Antibody recognition of a Gamma-glutamylcyclotransferase AIG2-like domain-containing protein

The target was a Gamma-glutamylcyclotransferase AIG2-like domain-containing protein from Cytophagales, and the binder was an antibody Fv, a heavy-chain and a light-chain variable domain. Residues are numbered sequentially along each chain.

Target sequence: MEYLFVYGTLLSTFPENPFRLFLEKNTQFVGEAFTYGKLFLVDYYPGLIPNNHHENHKVFGEIVNFNGSLDILAYLDEYEDFNSNDISNSLYIRELKECFLLENNKSFNCHTYIYNKNVDNLKFLTNGRFILR

Starting antibody: VH: QVQLQESGPGLVKPSETLSLTCTVSGGLKSGQTWSWIRQPPGKGLEWIGYILVSGIAAYNPSLRSRVTISVDTSKNQFSLKLSSVTAADTAVYYCARAPWLYHGAVSGFDIWGQGTMVTVSS VL: DIQMTQSPSSLSASVGDRVTITCQASQDIYKHLNWYQQKPGKAPKLLIYDADKLQTGVPSRFSGSGSGTDFTFTISSLQPEDIATYYCQQSLRAPLTFGLGTKVDIK

Co-folded model of the target and the binder:
Amino acid sequence: MEYLFVYGTLLSTFPENPFRLFLEKNTQFVGEAFTYGKLFLVDYYPGLIPNNHHENHKVFGEIVNFNGSLDILAYLDEYEDFNSNDISNSLYIRELKECFLLENNKSFNCHTYIYNKNVDNLKFLTNGRFILR
Amino acid sequence: QVQLQESGPGLVKPSETLSLTCTVSGGLKSGQTWSWIRQPPGKGLEWIGYILVSGIAAYNPSLRSRVTISVDTSKNQFSLKLSSVTAADTAVYYCARAPWLYHGAVSGFDIWGQGTMVTVSS
Amino acid sequence: DIQMTQSPSSLSASVGDRVTITCQASQDIYKHLNWYQQKPGKAPKLLIYDADKLQTGVPSRFSGSGSGTDFTFTISSLQPEDIATYYCQQSLRAPLTFGLGTKVDIK
Repeated sequence: MEYLFVYGTLLSTFPENPFRLFLEKNTQFVGEAFTYGKLFLVDYYPGLIPNNHHENHKVFGEIVNFNGSLDILAYLDEYEDFNSNDISNSLYIRELKECFLLENNKSFNCHTYIYNKNVDNLKFLTNGRFILR
Repeated sequence: QVQLQESGPGLVKPSETLSLTCTVSGGLKSGQTWSWIRQPPGKGLEWIGYILVSGIAAYNPSLRSRVTISVDTSKNQFSLKLSSVTAADTAVYYCARAPWLYHGAVSGFDIWGQGTMVTVSS
Repeated sequence: DIQMTQSPSSLSASVGDRVTITCQASQDIYKHLNWYQQKPGKAPKLLIYDADKLQTGVPSRFSGSGSGTDFTFTISSLQPEDIATYYCQQSLRAPLTFGLGTKVDIK
């Protein structure tokens, strides 16, 4: 059983996104969750950056689980522009990251897409939540 | 290099299913979207939906209950089925390619088929 | 759904005139706005993508600008072969939506 943490355009709040529909067919919802990190608005989509030493910022999202994970992750890697053979040019890097359910603070090691470019000129989303209207 | 061509019947009876095929010379590529777009005579363009080679598809909500788009990579084809047609479905139907999709955003349609007229009439 | 309001619906201009067409999105689409030209009996042709980028092989008299909700398409010097209908289209997310078109004629 593998876990995925989503915090951006794959959230359940974007039901018209066909990759969200793809997730709904191929995964099970575990719960609303957070992970430690900073959230920035890249463009119409957000990026998660690790906290610096001593920072306690949180990024909020959702955990889903799945079996037979390699095919699902390959589709998501394409969606996120993660190429394991060319990490330095990838827009996001997929890593395992500890994530916590809001309901009971239970933790899971979740596949998470970490933004892999400079954020110095991007808007910091201080509430750690991505909302696209 | 890449060329798209629509094929299928030009006349469909009301209540029946409209069925079209787009043949893609140069082949279907991953990471690209393969769309159907229609244009009623004298009117504007309406996006019907797209499909990826993976089978992941998006549809216009106005047509979702009646539309299916499918892909056959072995034949370099993708197809449209639109059920329960009426005179309002009379249009030129185009297939089109967008070379990029990212976080739900789609690139512009840089390659189009010539279009095929479908008339719904008894 | 994101609605696209295009204006004017038609215009007439002389050869050599500067032509401007506008397109307004019902919500922020960033720069995910494309412009197409369609001549009678033909498929649409992509001219401008991502609001302001010129498609390969398209003459430089065509240009686009804008971001957010307000976009402009310009023909700097109208030519006889530019008689066509022009469409804007948002591509930020499905359903992909077009403006109603602007018919451009020569006086």

Structures and binding effects alike were calculated by computer; nothing here was measured in an experiment.

The modelled site joined two surfaces. One was a nonpolar helical patch of target P18, F19 and F22, covered by CDR-H2 through heavy-chain Y50, L52, I56 and A58. The other was rich in tyrosines and acids, including target Y44, Y45, Y79, E80 and D81. Heavy-chain Y102 and H103, in CDR-H3, reached into it, while light-chain Y30, H32 and L92 lay against Y44. The starting antibody was the first reference.

1. The first variant carried two CDR-H2 mutations, heavy-chain Y50R and I56P. In the reference, Y50 rested on target P18, and I56 filled the space between P18, F19 and F22. Predicted binding was much weaker, and the reference stayed in place. Neither new side chain was placed reliably, so contacts cannot explain the drop. Arginine's charge may have suited the nonpolar patch poorly, but the two effects were not separated.

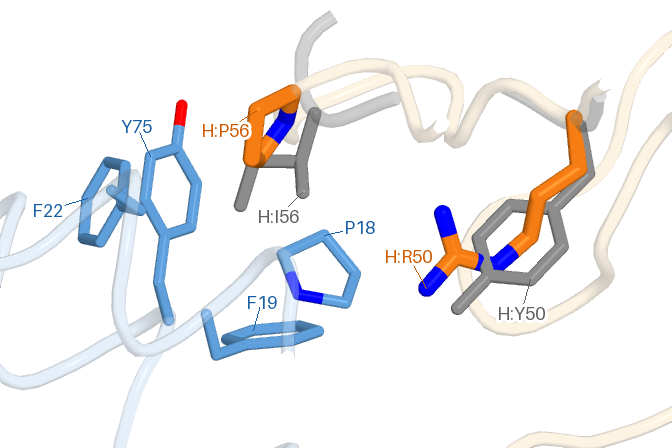
Heavy-chain I56P and Y50R, laid onto the earlier design's pose, near target P18, F19, F22 and Y75; old side chains are gray, new ones orange and target residues blue. The close-ups each come from a single predicted structure, whose polar contacts are dashed; the discussion ignores those that don't recur across predictions.

2. The next variant paired heavy-chain I56T with light-chain A94I in CDR-L3. I56 again started against target P18, F19 and F22, whereas A94 only grazed E16. The outcome was much weaker predicted binding, so the reference was kept. The model gave no dependable position for either replacement. Threonine is smaller and more polar than isoleucine, which may have left the nonpolar patch less well covered.

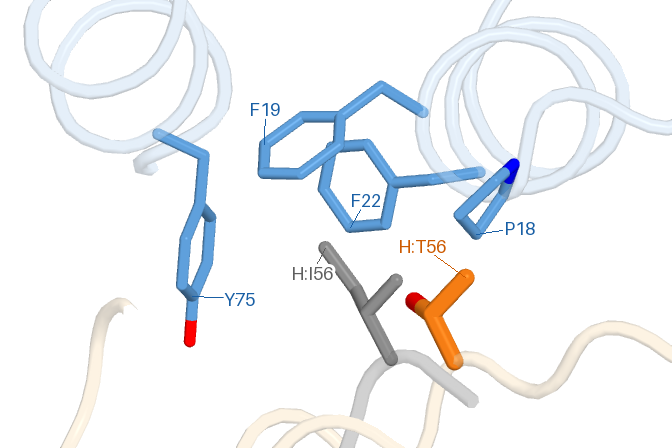
Heavy-chain I56T near target P18, F19, F22 and Y75.

3. Heavy-chain S30N, in CDR-H1, was combined with A105I, in CDR-H3. S30 made slight contact with target E78, and A105 sat on Y44. Predicted binding was essentially unchanged, and the mutations were not carried forward. N30 still just brushed E78, while I105 touched both Y44 and Y45. Nearby, light-chain H32 gained a hydrogen bond to D43, but heavy-chain R64 lost its salt bridge with E16. These gains and losses may have offset one another.

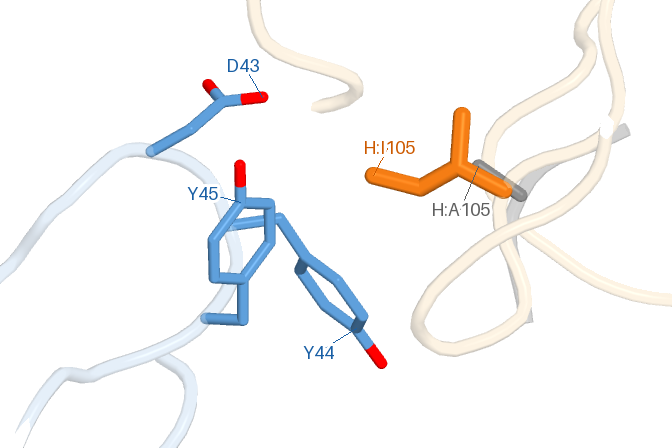
Heavy-chain A105I near target D43, Y44 and Y45.

4. Two CDR-H3 mutations came next, heavy-chain L101I and A105L. L101 had a marginal contact with target F19, and A105 lay on Y44. This variant had weaker predicted binding, leaving the reference unchanged. I101 settled more fully on F19, but L105 made only slight contact with Y44, and light-chain H32 no longer packed there. Looser cover of Y44 may have outweighed the gain at F19.

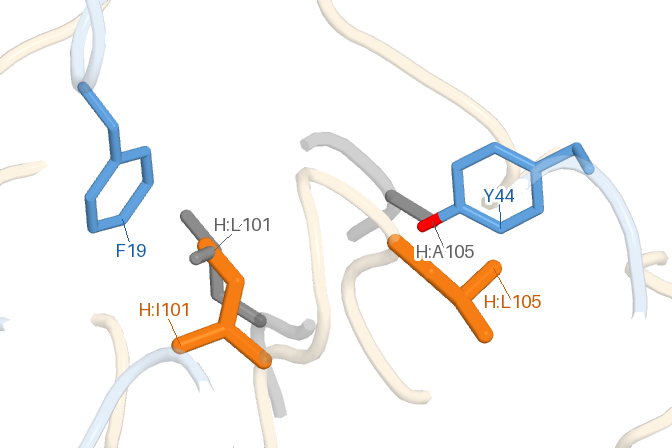
Heavy-chain A105L and L101I near target F19 and Y44.

5. Heavy-chain S54N, in CDR-H2, was joined with Y102M, in CDR-H3. S54 rested on target Y75. Y102 touched Y45, E80, D81 and L91, its side chain hydrogen-bonded to the backbone of E80, and its own backbone bonded to Y44. Stronger predicted binding made this variant the new reference. N54 kept Y75 and added a hydrogen bond to E78; M102 kept the Y44 bond but touched only Y45 and L91. The polar amide of N54 may have helped beside E78, though the mutations were not tested apart.

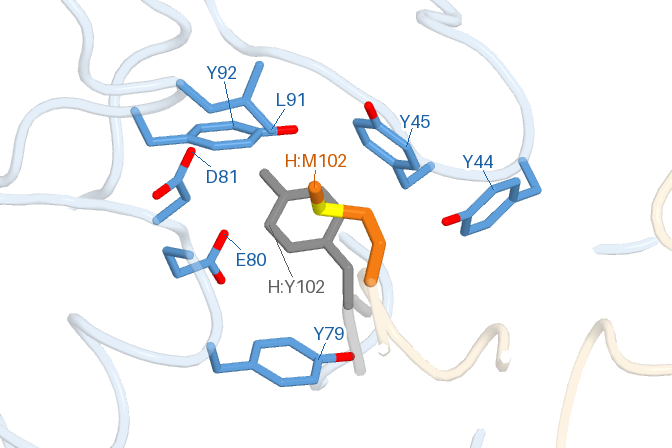
Heavy-chain Y102M near target Y44, Y45, Y79, E80, D81, L91 and Y92.

6. Two more CDR-H2 mutations followed, heavy-chain I56E and A58S. I56 now contacted target P18, F19, F22 and Y75, and A58 lay on P18. The variant was predicted to bind much more weakly and was set aside. Neither new side chain had a trustworthy position. A likely contributor was glutamate's negative charge, a poor match for a largely nonpolar pocket.

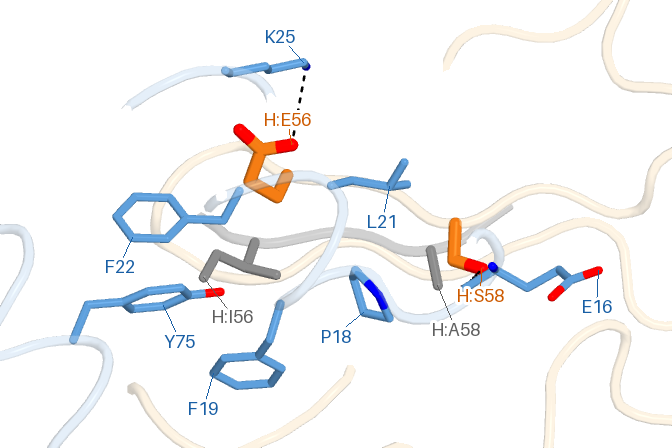
Heavy-chain I56E and A58S near target E16, P18, F19, L21, F22, K25 and Y75.

7. Heavy-chain G104N, in CDR-H3, was tried with light-chain A94P, in CDR-L3. G104 skimmed target Y79, and A94 skimmed E16. Predicted binding held level, and the reference remained. N104 gained contact with N17, while P94 had no lasting contact with the target. The new contact at N17 evidently brought no clear net benefit in this pairing.

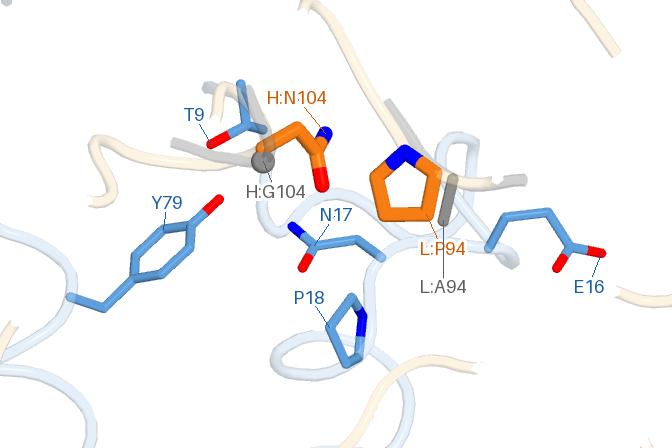
Heavy-chain G104N and light-chain A94P near target T9, E16, N17, P18 and Y79.

8. Neighbouring CDR-H3 positions changed together in heavy-chain M102L and H103V. M102 touched target Y45 and L91 and made a backbone hydrogen bond to Y44. H103 hydrogen-bonded to T9 and E80 and packed among Y44, Y45, Y79 and Y92. The result was much weaker predicted binding, so neither mutation was kept. L102 retained the backbone bond but moved its packing to D81; V103 touched T9, Y45 and Y79 and made a backbone bond to Y79. Valine's side chain cannot hydrogen-bond as histidine's did, a plausible part of the loss.

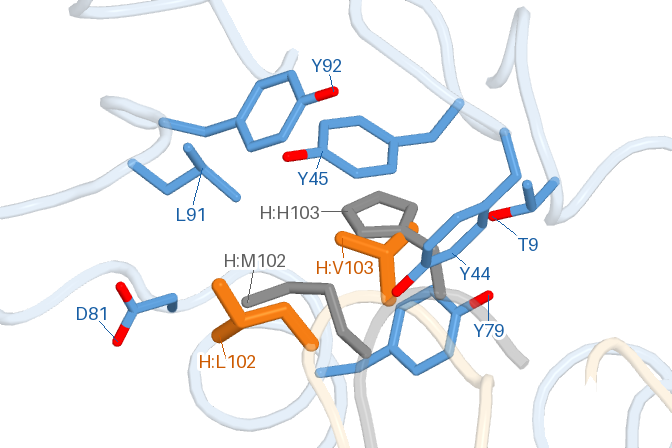
Heavy-chain H103V and M102L near target T9, Y44, Y45, Y79, D81, L91 and Y92.

9. This variant held heavy-chain G31K, in CDR-H1, and V53T, in CDR-H2. G31 only grazed target E78, and V53 had no steady contact with the target. With stronger predicted binding, it became the new reference. K31 formed a salt bridge with D81, while T53 still touched nothing consistently. The pairing of opposite charges at K31 is the likelier source of the gain, although the mutations were not isolated.

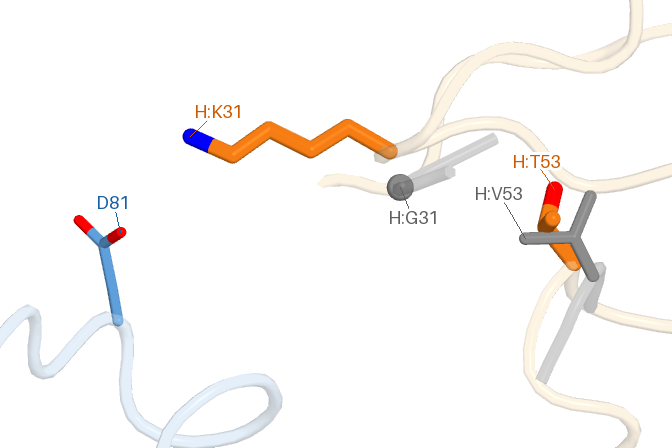
Heavy-chain G31K and V53T near target D81.

10. Heavy-chain A58Y, in CDR-H2, was introduced with M102L, in CDR-H3. A58 sat on target P18; M102 touched E80, D81 and L91 and kept its backbone bond to Y44. Predicted binding was weaker, and the reference stood. Y58 reached E16, P18 and L21 and hydrogen-bonded to E16, while L102 kept the Y44 bond and packed on Y45, D81 and L91. The contacts do not explain the decline, since few were lost and several were added.

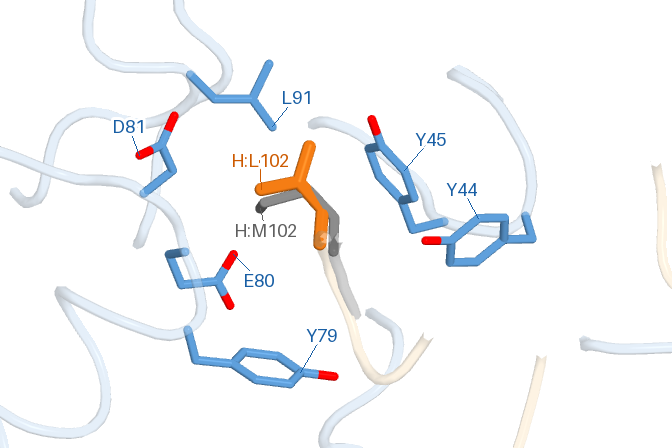
Heavy-chain M102L near target Y44, Y45, Y79, E80, D81 and L91.

11. Heavy-chain N54D, in CDR-H2, accompanied light-chain L92T, in CDR-L3. N54 packed on target Y75 and hydrogen-bonded to E78, and L92 lay against Y44. Predicted binding was much weaker, and both mutations were dropped. D54 stayed on Y75 without the bond to E78, T92 still touched Y44, and K31 lost its salt bridge with D81. Aspartate and E78 are both negative, so repulsion may have contributed.

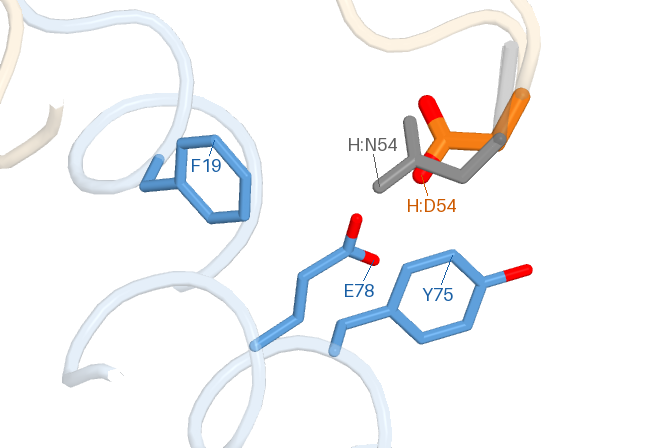
Heavy-chain N54D near target F19, Y75 and E78.

12. Heavy-chain I56E returned, now with L101F in CDR-H3. I56 covered target P18, F19, F22 and Y75, while L101 had only slight contact with Y44. Again, predicted binding was much weaker, and the reference held. E56 kept P18 and F22 and formed a salt bridge with K25, but lost F19 and Y75; F101 touched Y44 no more firmly than before. The salt bridge probably did not repay placing a charge among nonpolar groups.

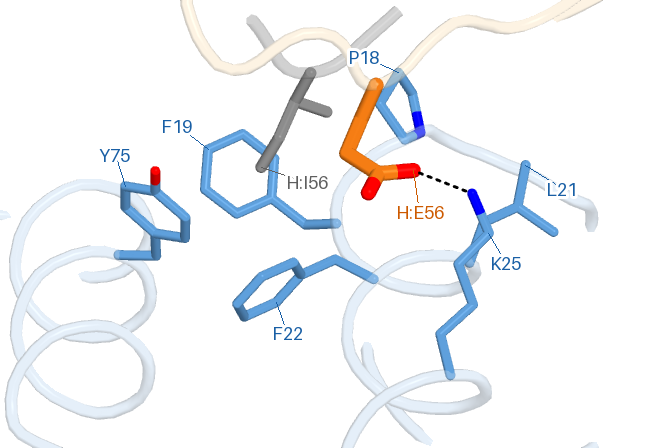
Heavy-chain I56E near target P18, F19, L21, F22, K25 and Y75.

13. Adjacent CDR-H3 residues changed in heavy-chain G104E and A105G. G104 barely met target Y79, and A105 packed on Y44. This variant, with stronger predicted binding, became the reference. E104 contacted N17, G105 made a backbone hydrogen bond to Y44, and H103 gained packing on E80 while losing it on Y44. The contacts do not show which mutation mattered more.

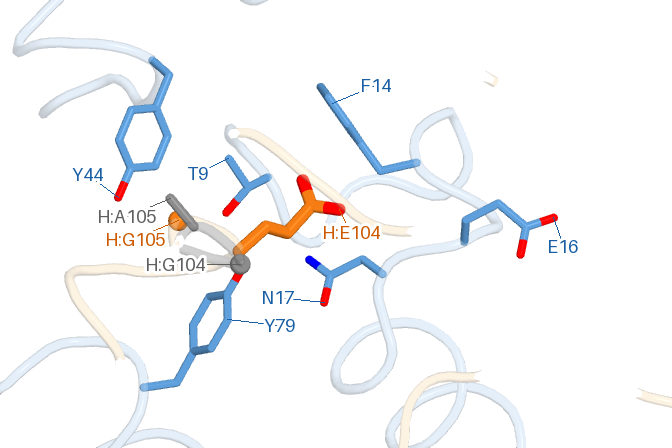
Heavy-chain G104E and A105G near target T9, F14, E16, N17, Y44 and Y79.

14. Heavy-chain M102H, in CDR-H3, was paired with light-chain L92I, in CDR-L3. M102 packed on target Y45, E80, D81 and L91 and made a backbone bond to Y44; L92 rested on Y44. Predicted binding was stronger, and the variant replaced the reference. H102 kept Y45, D81 and L91 but not the backbone bond, which E104 now supplied, and I92 stayed on Y44. Histidine can carry a positive charge, which may have suited D81, but the pair was not separated.

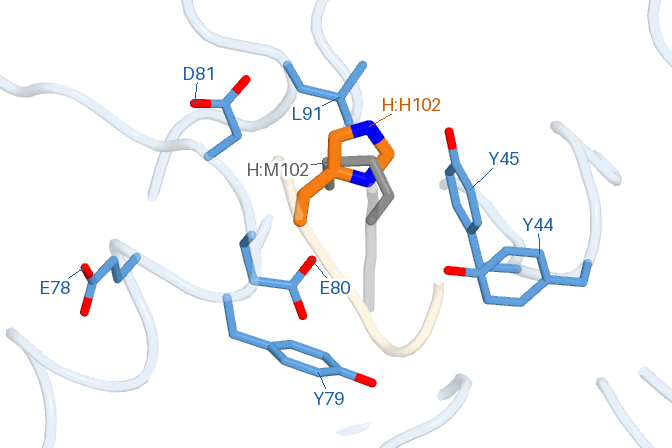
Heavy-chain M102H near target Y44, Y45, E78, Y79, E80, D81 and L91.

15. The last variant combined heavy-chain W100K and E104L, both in CDR-H3. W100 packed on target F19, E78 and Y79; E104 touched N17, made a backbone bond to Y44 and formed a salt bridge with R133. Predicted binding was weaker, and the reference was retained. K100 found no steady contact. L104 kept the backbone bond and packed on T9, F14, N17 and Y44, but could not replace the charge pairing with R133, a likely part of the cost.

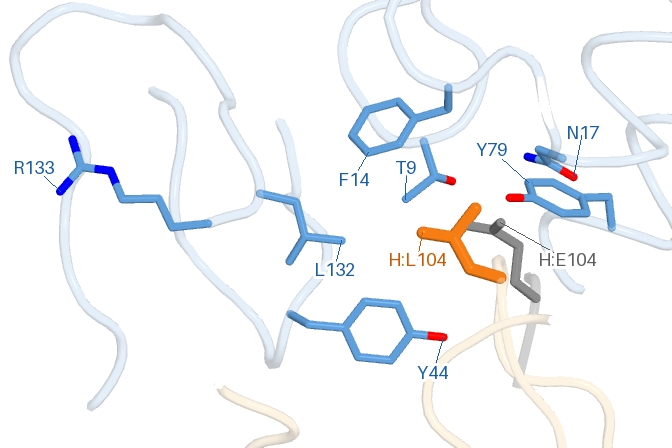
Heavy-chain E104L near target T9, F14, N17, Y44, Y79, L132 and R133.

The overall best design was therefore the variant from paragraph 14, with far stronger predicted binding than the starting antibody. It carried heavy-chain G31K, V53T, S54N, Y102H, G104E and A105G, and light-chain L92I.

Final antibody: VH: QVQLQESGPGLVKPSETLSLTCTVSGGLKSKQTWSWIRQPPGKGLEWIGYILTNGIAAYNPSLRSRVTISVDTSKNQFSLKLSSVTAADTAVYYCARAPWLHHEGVSGFDIWGQGTMVTVSS VL: DIQMTQSPSSLSASVGDRVTITCQASQDIYKHLNWYQQKPGKAPKLLIYDADKLQTGVPSRFSGSGSGTDFTFTISSLQPEDIATYYCQQSIRAPLTFGLGTKVDIK

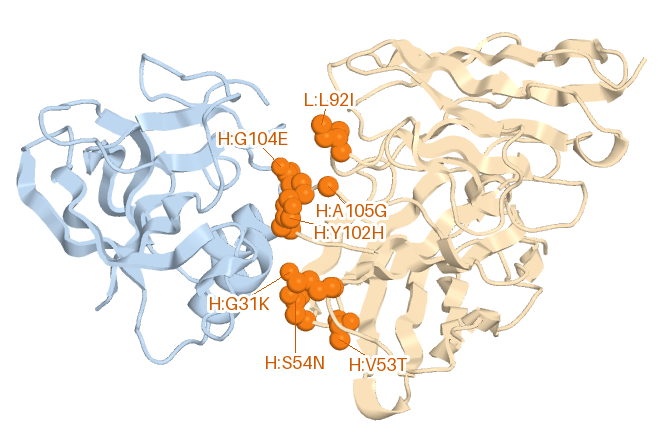
The whole final complex, with the target pale blue, the antibody pale orange and side chains that differ from the start shown as orange spheres.

What this target favors in a binder

The predictions favor a nonpolar side chain at heavy-chain 56, over target P18, F19, F22 and Y75. Proline, threonine and glutamate all accompanied large losses there, though always with a second mutation. Small A58 beside P18 and aromatic W100 over F19 and Y79 also belong to the favored design.

Around the acids, the predictions favor lysine at heavy-chain 31 to pair with D81, and neutral, polar asparagine at 54 beside E78; aspartate at 54 is best avoided. H103 should keep its hydrogen-bonding side chain. At 102, histidine is favored over methionine, while leucine appeared only in weaker variants. Near R133, glutamate at 104 is favored over leucine, with glycine next to it at 105. On the light chain, isoleucine at 92 suits Y44. Most of these preferences rest on paired mutations, so each remains a modelled tendency rather than an isolated effect.